Client: The target is an M24 family metallopeptidase from Alphaproteobacteria: MTEARPGFGAGEYARRWEALQARMAAAKQDALYAATDHALTELRPGMTAQGAHRLLTDSLRTHGATPCGGRLGHGLGVTLTEWPSCTNRDTTVLRENMVLTLEPGVEIAPGKIMVHEENIVLRADGPELLSPRAPCDLPEIEI

The starting nanobody, numbered sequentially, is: EVQLVESGGGVVQPGGSLRLSCVASRITIDDDAMAWYRQTPGNQRDWLATITSGGEAYYADSVKGRFTVSRDNAKNTVYLQMNSLRPEDTALYYCRDFDYHYWGQGTLVTVSS

Backbone model:
């Protein structure tokens, strides 16, 4: 049993910790949504997978979130050898009409990751969503 | 420090032509895609054209057939040839690289009758 500090019980510290974690998770969820919005505006054929990766990671950092995971997106409907991987090392050129998943992630607590996912077709003038934008969901906090 | 420097903007009459240049320094464009954008006051930058490292070009519908993007890797330079200019083409024109997402400072094009 953890001894309470003067002026507060152990349950009060747990509630304060949970509230802080919820606020931090909401801010990171907003950053993920903003980063995917930015990519939906800015992706074009000719950009490399590493260029797309940089687009997402720069946006996350601008919003105060640290990217988690090496891959923030990938191609759909191709073999593993043909799928571009949106990492900082993949020089594959994104082509018109490629089907891609954008899935940036951030760590919200030790061992807990939040990911926002959108599926697109890359048209000459930018991404076309294959489905409605994924809803912005609050992460589950584990203590 | 990486720089993209646009030039070639100016004042032209409707129906006229201009050729914009974008010179890159401290990066090579050889394996990079390069793009042109424009911006009017109070608006977001609008994508106009992309040229891939392999020389394939893509255009926004608003400029297709009037603008041509090209590259000269030996000079580390990208060009935008703008023909049949219209007053609505008046904007600040930027180049951008797609690997690192650097932007130039912009060059002003004014089309007025």
């Amino acid at each position: 049993m953890t001894e309470a500090r003067p002026g507060f019980g152990a349950g009060e510290y747990a509630r304060r910790w949970e509230a802080l974690q919820a606020r931090m998770a909401a801010a990171k969820q907003d950053a993920l949504y903003a980063a995917t919005d930015h990519a939906l505006t800015e992706l074009r054929p000719g950009m490399t997978a590493q260029g797309a990766h940089r687009l997402l990671t720069d946006s996350l950092r601008t919003h105060g979130a640290t990217p988690c995971g090496g891959r923030l997106g990938h191609g759909l409907g191709v073999t593993l050898t043909e799928w571009p991987s949106c990492t900082n090392r993949d020089t594959t050129v994104l082509r018109e009409n490629m089907v891609l998943t954008l899935e940036p992630g951030v760590e919200i607590a030790p061992g807990k990751i939040m990911v926002h996912e959108e599926n697109i077709v890359l048209r000459a003038d930018g991404p076309e969503l294959l489905s409605p934008r994924a809803p912005c969901d609050l992460p589950e906090i584990e203590i | 420090e990486v720089q993209l420097v646009e030039s070639g903007g100016g004042v032209v009459q409707p129906g006229g032509s201009l050729r914009l240049s974008c010179v890159a320094s401290r990066i090579t464009i050889d394996d990079d895609a390069m793009a042109w954008y424009r911006q009017t006051p109070g608006n977001q930058r609008d994508w106009l054209a992309t040229i891939t490292s392999g020389g394939e070009a893509y255009y926004a519908d608003s400029v297709k057939g009037r603008f041509t993007v090209s590259r000269d890797n030996a000079k580390n330079t990208v060009y935008l040839q703008m023909n049949s200019l219209r007053p609505e083409d008046t904007a600040l024109y930027y180049c951008r690289d797609f690997d690192y997402h650097y932007w130039g400072q912009g060059t002003l094009v004014t089309v007025s009758s």

Consultant: All structures and binding changes here are computed predictions, not laboratory measurements.

Client: The first trial edits binder Tyr58 to Asn and Phe98 to Leu. Tyr58, in CDR2, rests on target Pro45; Phe98, in CDR3, lies against target Arg44, Gly46 and Met47. Would you expect a looser hold?

Consultant: Yes, the predicted hold loosens greatly, leaving no reliable pose. Losing both rings may leave that target loop poorly covered.

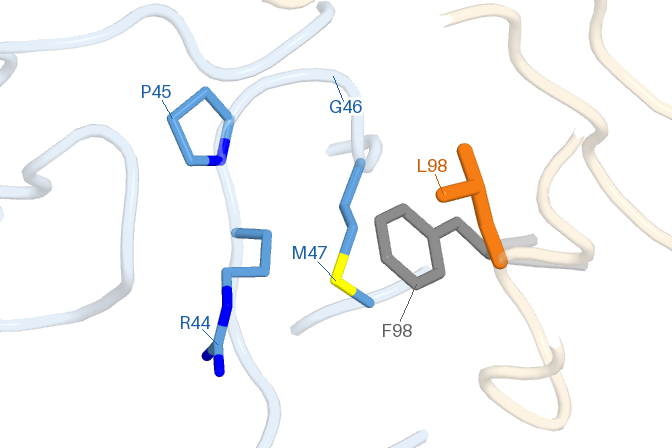
Phe98 to Leu near target Arg44 and Met47, with old side chains gray, new ones orange and target residues blue. Throughout, dashed lines are the polar contacts of just the one model drawn; the text goes by what most predictions agree on, which may be fewer bonds.

Client: Is it predicted to bind better or worse after Tyr58 to Val plus Thr50 to Val, where the threonine grazes target Arg44 and Pro45?

Consultant: Far worse, the prediction says. Its placement is uncertain, but valine offers neither tyrosine's broad face nor threonine's hydroxyl.

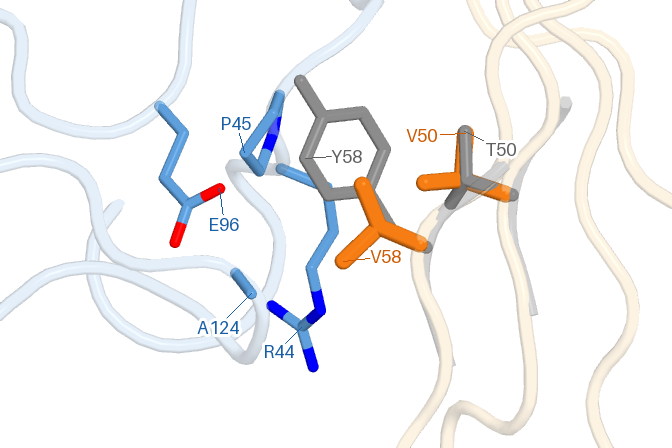
Tyr58 to Val and Thr50 to Val, overlaid near target Arg44 and Pro45.

Client: In CDR3, Arg96 forms a salt bridge with target Glu42. His101 touches target Met47, Arg54 and Leu55 and hydrogen-bonds to Gly51's backbone. Are Arg96 to Gln and His101 to Phe tolerated together?

Consultant: No, much predicted affinity is lost, and no clear pose emerges. Glutamine lacks the charge and phenylalanine the hydrogen-bonding nitrogens; either could matter.

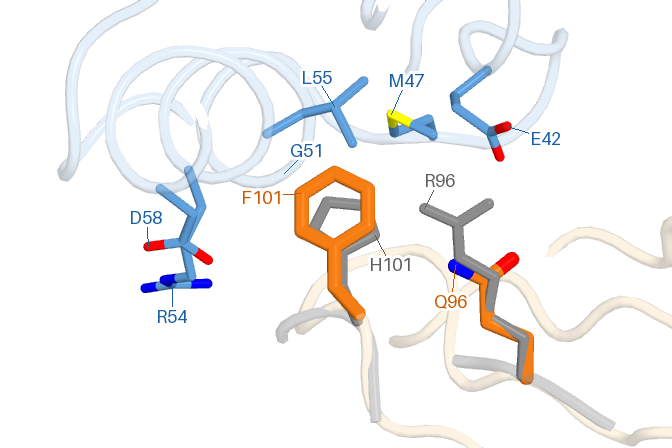
Arg96 to Gln and His101 to Phe, overlaid near target Glu42 and Gly51.

Client: Would Tyr58 to His, at target Pro45, with His101 to Gly, at the helix carrying target Leu55, hurt predicted sticking?

Consultant: Yes, it's predicted to hurt, though less severely than the earlier pairs. The pose is unresolved. Histidine keeps a ring at 58, perhaps softening the loss, while glycine removes the side chain at 101.

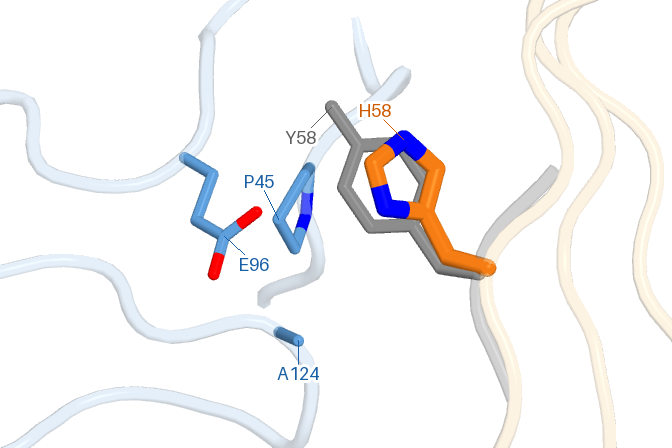
Tyr58 to His, overlaid near target Pro45.

Client: Binder Thr52 brushes target Gly46, and Asp99 hydrogen-bonds to target Thr48, with a backbone bond to Arg54. Are Thr52 to Ser and Asp99 to Lys expected to make it stickier?

Consultant: No, it's predicted to be far less sticky, with no dependable pose. Lysine reverses the charge near the target's positive Arg54, which seems more disruptive than trimming threonine.

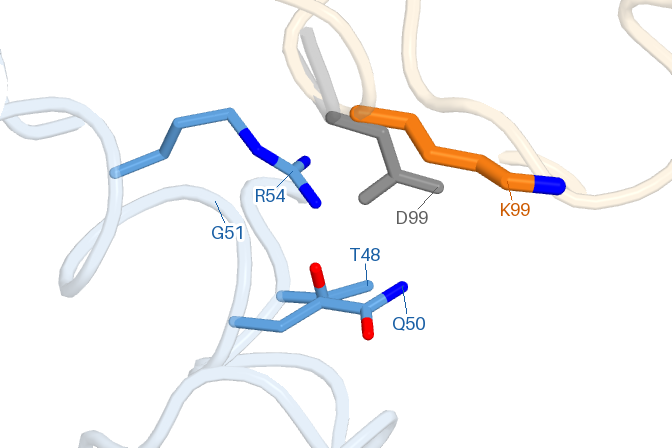
Asp99 to Lys, overlaid near target Thr48 and Arg54.

Client: Would you expect Phe98 to Lys and Tyr100 to His to loosen the hold? These rings lean on target Arg44 and Arg54, respectively.

Consultant: Yes, the computed hold loosens sharply, and the binder cannot be placed confidently. Aromatic faces suit arginine; lysine may repel it, and histidine offers less surface.

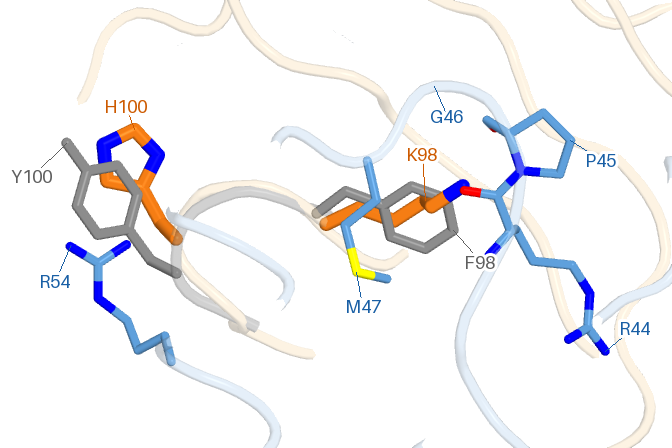
Phe98 to Lys and Tyr100 to His, overlaid near target Arg44 and Arg54.

Client: Is predicted binding better or worse after Tyr58 to Lys and His101 to Gln, replacing the rings on target Pro45 and Leu55?

Consultant: Much worse in the prediction, with no settled pose. Glutamine can hydrogen-bond, but these flexible chains may pack less snugly than rings.

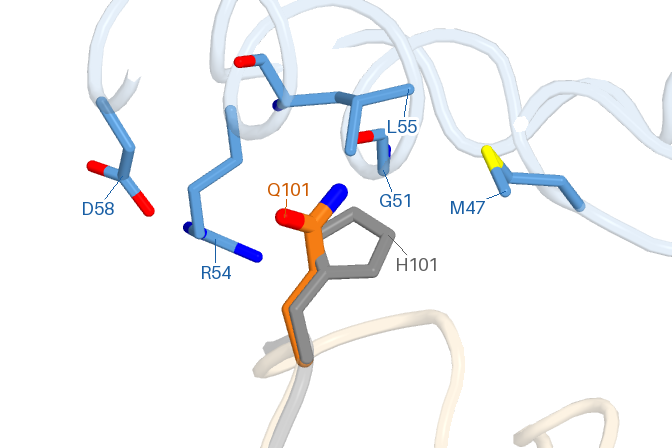
His101 to Gln, overlaid near target Gly51 and Leu55.

Client: Is Tyr58 to Phe with Phe98 to Tyr tolerated? The ring on target Pro45 loses a hydroxyl, and the one on Met47 gains one.

Consultant: No, predicted affinity falls steeply. Without a trustworthy pose, this trial cannot say which hydroxyl matters.

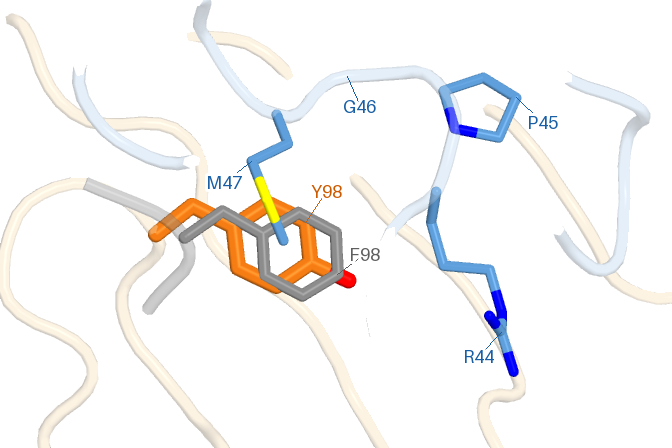
Phe98 to Tyr near target Arg44 and Met47.

Client: Would Thr52 to Asp and Phe98 to Asp, both touching target Gly46 beforehand, hurt modelled sticking?

Consultant: Yes, it's predicted to hurt badly, and the docking is uncertain. Aspartate probably cannot replace a ring against target Met47, even with Arg44 nearby.

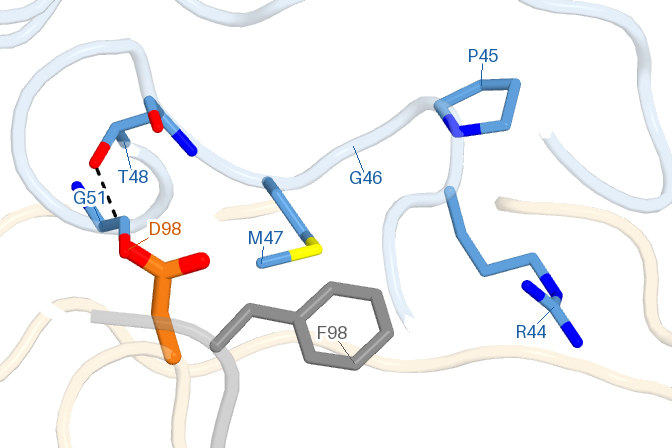
Phe98 to Asp near target Arg44, Gly46 and Met47.

Client: Is Tyr58 to Phe, on target Pro45, expected to make it stickier alongside Asp99 to Trp, at target Thr48?

Consultant: No, it's computed to be much less sticky, with no convincing pose. Tryptophan replaces a small hydrogen-bond acceptor with bulk that may not fit.

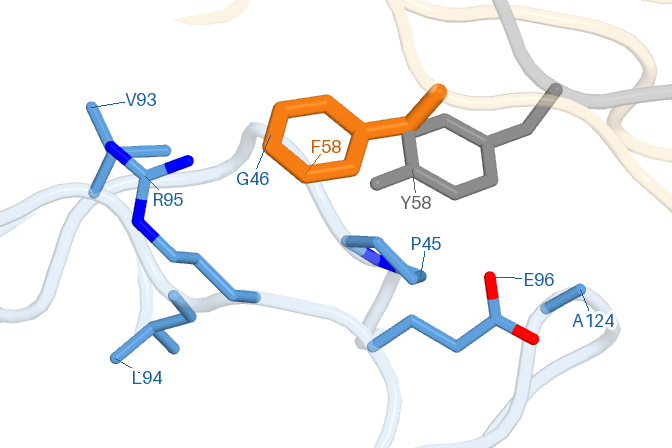
Tyr58 to Phe near target Pro45 and Val93.

Client: Would you expect Tyr58 to Gly and Asp99 to Gly, again facing target Pro45 and Thr48, to loosen the hold?

Consultant: Yes, the modelled hold is far looser and the pose indeterminate. Both side chains vanish, and the loops may become floppier.

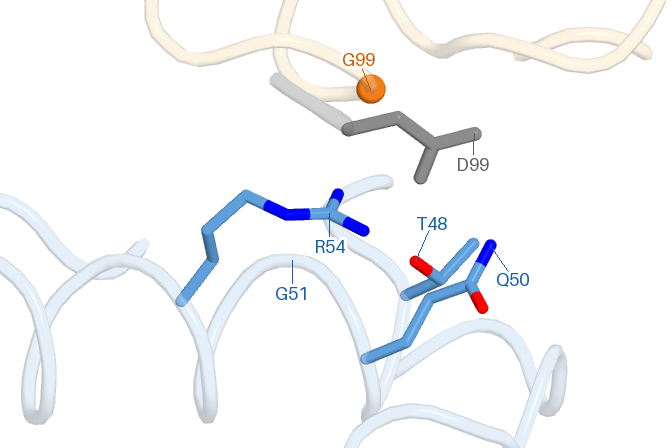
Asp99 to Gly, overlaid near target Thr48 and Arg54.

Client: Is it predicted to bind better or worse after Arg96 to Asn and Phe98 to Leu, which contact target Glu42 and Met47?

Consultant: Far worse, by the prediction, without a credible pose. Asparagine cannot form the salt bridge, and leucine may cover less of the loop. The starting design remains the running best.

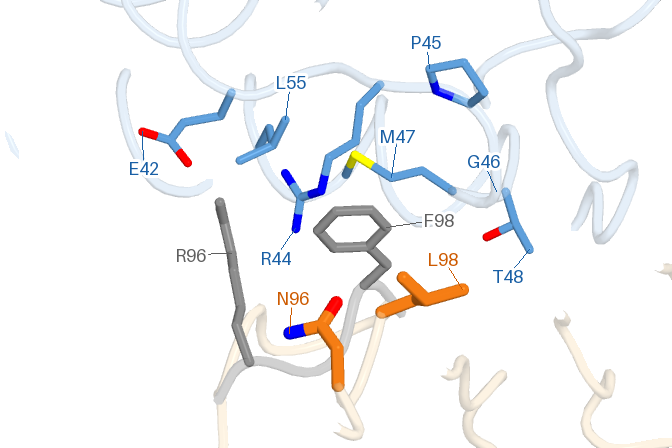
Arg96 to Asn and Phe98 to Leu near target Glu42 and Met47.

Client: Is Tyr58 to Phe, on target Pro45, tolerated with Asp30 to Ser, a CDR1 position without steady target contact?

Consultant: Yes, and predicted affinity even improves, so this becomes the running best. Phe58 touches target Pro45, Gly46 and Val93, while Ser30 still has no steady contact. Binder Thr50 gains a hydrogen bond to Pro45's backbone and Thr52 meets Val93, although framework Trp47 loses target Ala124 and Asp125.

Removing the hydroxyl may let CDR2 settle onto this largely nonpolar patch, but Ser30 could contribute. The earlier losses with Phe58 now point toward its partners, Tyr98 and Trp99.

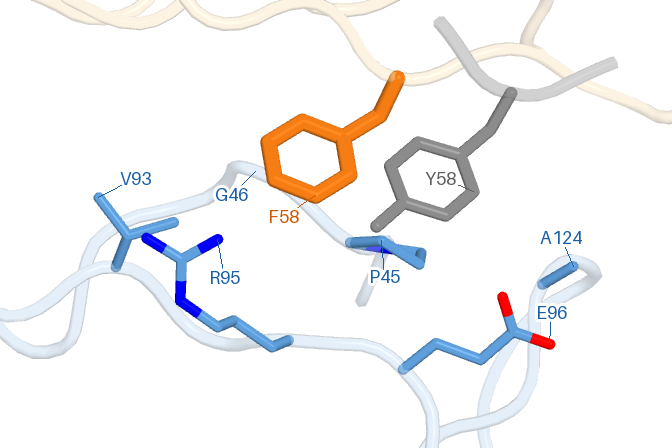
Tyr58 to Phe near target Pro45, Gly46 and Val93.

Client: From there, would Arg96 to Phe and Tyr100 to Thr hurt predicted sticking? The originals meet target Glu42 and Arg54.

Consultant: Yes, it's predicted to hurt greatly, leaving the placement in doubt. The pair removes a salt bridge and a ring against arginine, both plausible causes, and is not kept.

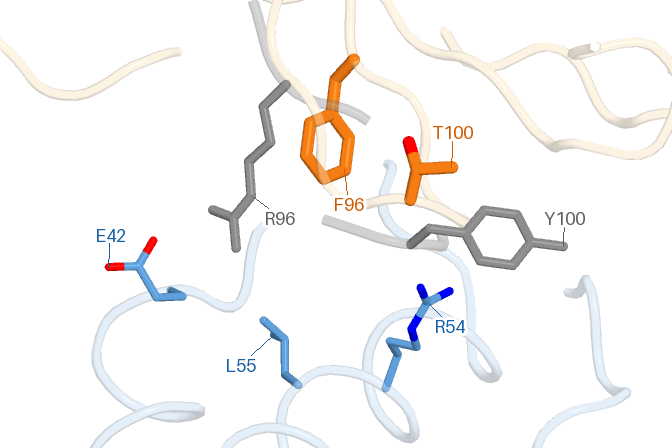
Arg96 to Phe and Tyr100 to Thr near target Glu42 and Arg54.

Client: Are Thr28 to Asp in CDR1 and Ala57 to Gly in CDR2 expected to make it stickier? Neither position steadily touches the target.

Consultant: Yes, it's predicted to be stickier, and both join the running best. Neither new residue makes steady contact, so the contacts don't explain the gain.

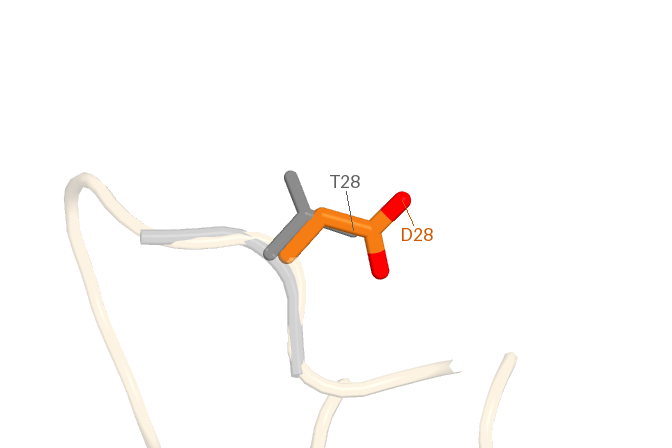
Thr28 to Asp, with no target residue close enough to draw.

Client: Would you expect Ala33 to Ser and Gly54 to Lys to loosen the hold? Binder Ala33 skims target Gly46 and Thr48; Gly54 has no steady contact.

Consultant: No, the predicted hold tightens, and both are carried forward. Ser33 hydrogen-bonds to target Gly46's backbone, while Lys54 finds no steady partner. A small hydroxyl reaching exposed backbone plausibly helps, though the edits aren't separated.

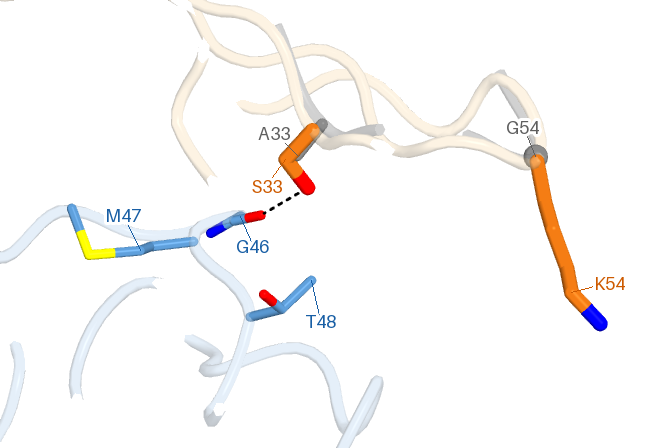
Ala33 to Ser and Gly54 to Lys, with target Gly46 and Thr48.

Client: Is it predicted to bind better or worse after Phe58 to Pro and Phe98 to Tyr? Phe58 now covers target Pro45, Gly46, Val93 and Arg95; Phe98 touches Arg44 and Met47.

Consultant: Much worse, as modelled, with no secure pose, so both are dropped. Proline removes the aromatic face and may distort CDR2. Tyr98 again accompanies a loss, suggesting its hydroxyl fits poorly.

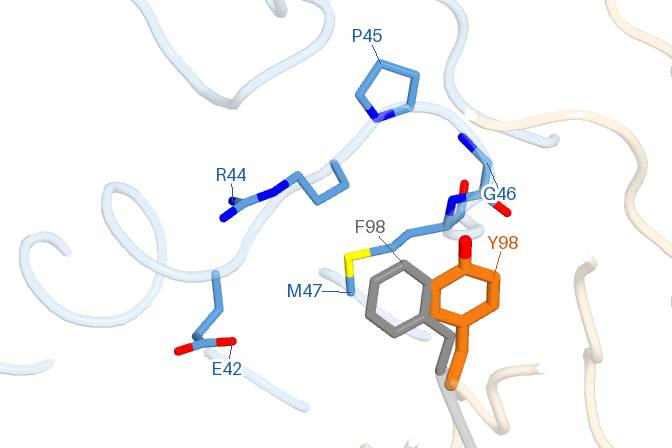
Phe98 to Tyr near target Arg44 and Met47.

Client: Which design is best overall?

Consultant: The one carrying Asp28, Ser30, Ser33, Lys54, Gly57 and Phe58: EVQLVESGGGVVQPGGSLRLSCVASRIDISDDSMAWYRQTPGNQRDWLATITSKGEGFYADSVKGRFTVSRDNAKNTVYLQMNSLRPEDTALYYCRDFDYHYWGQGTLVTVSS

Its predicted binding is far better than the start's, with moderate confidence in the interface.

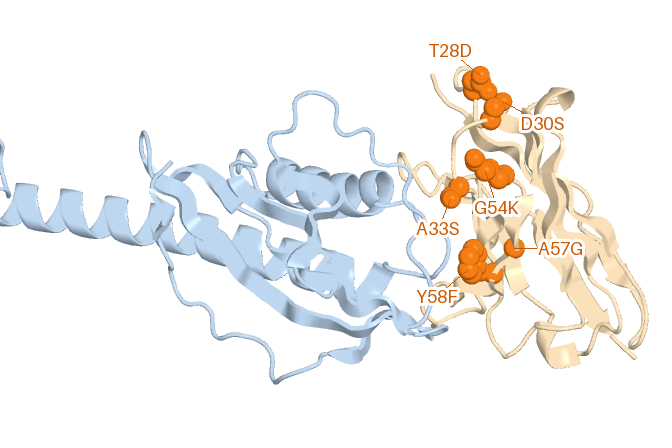
The final complex, target pale blue and binder pale orange, with changed side chains as orange spheres.

Client: What does this target want from a binder?

Consultant: The predictions favor covering its loop from Arg44 to Thr48 with rings and small polar groups. On the binder, that means Phe58 against target Pro45 and Val93, Phe98 and Trp47 against Arg44, and Ser33 and Thr50 bonding to the loop's backbone.

They also favor opposite charges: binder Arg96 with target Glu42, and Glu56 with Arg95, although Glu56 is never varied. Around the target's Gln50 to Leu55 helix, they favor Asp99 as a small acceptor for Thr48 and Gln50, Tyr100 against Arg54, and His101 both packing and bonding to Gly51.

They weigh against losing the ring at 58 or the charge at 96, and against replacing residues 98 to 101, even conservatively. Every pair that edits CDR3 lowers predicted binding, and the gains all come from CDR1 and CDR2. Because the edits come in pairs, each single-residue preference remains an inference.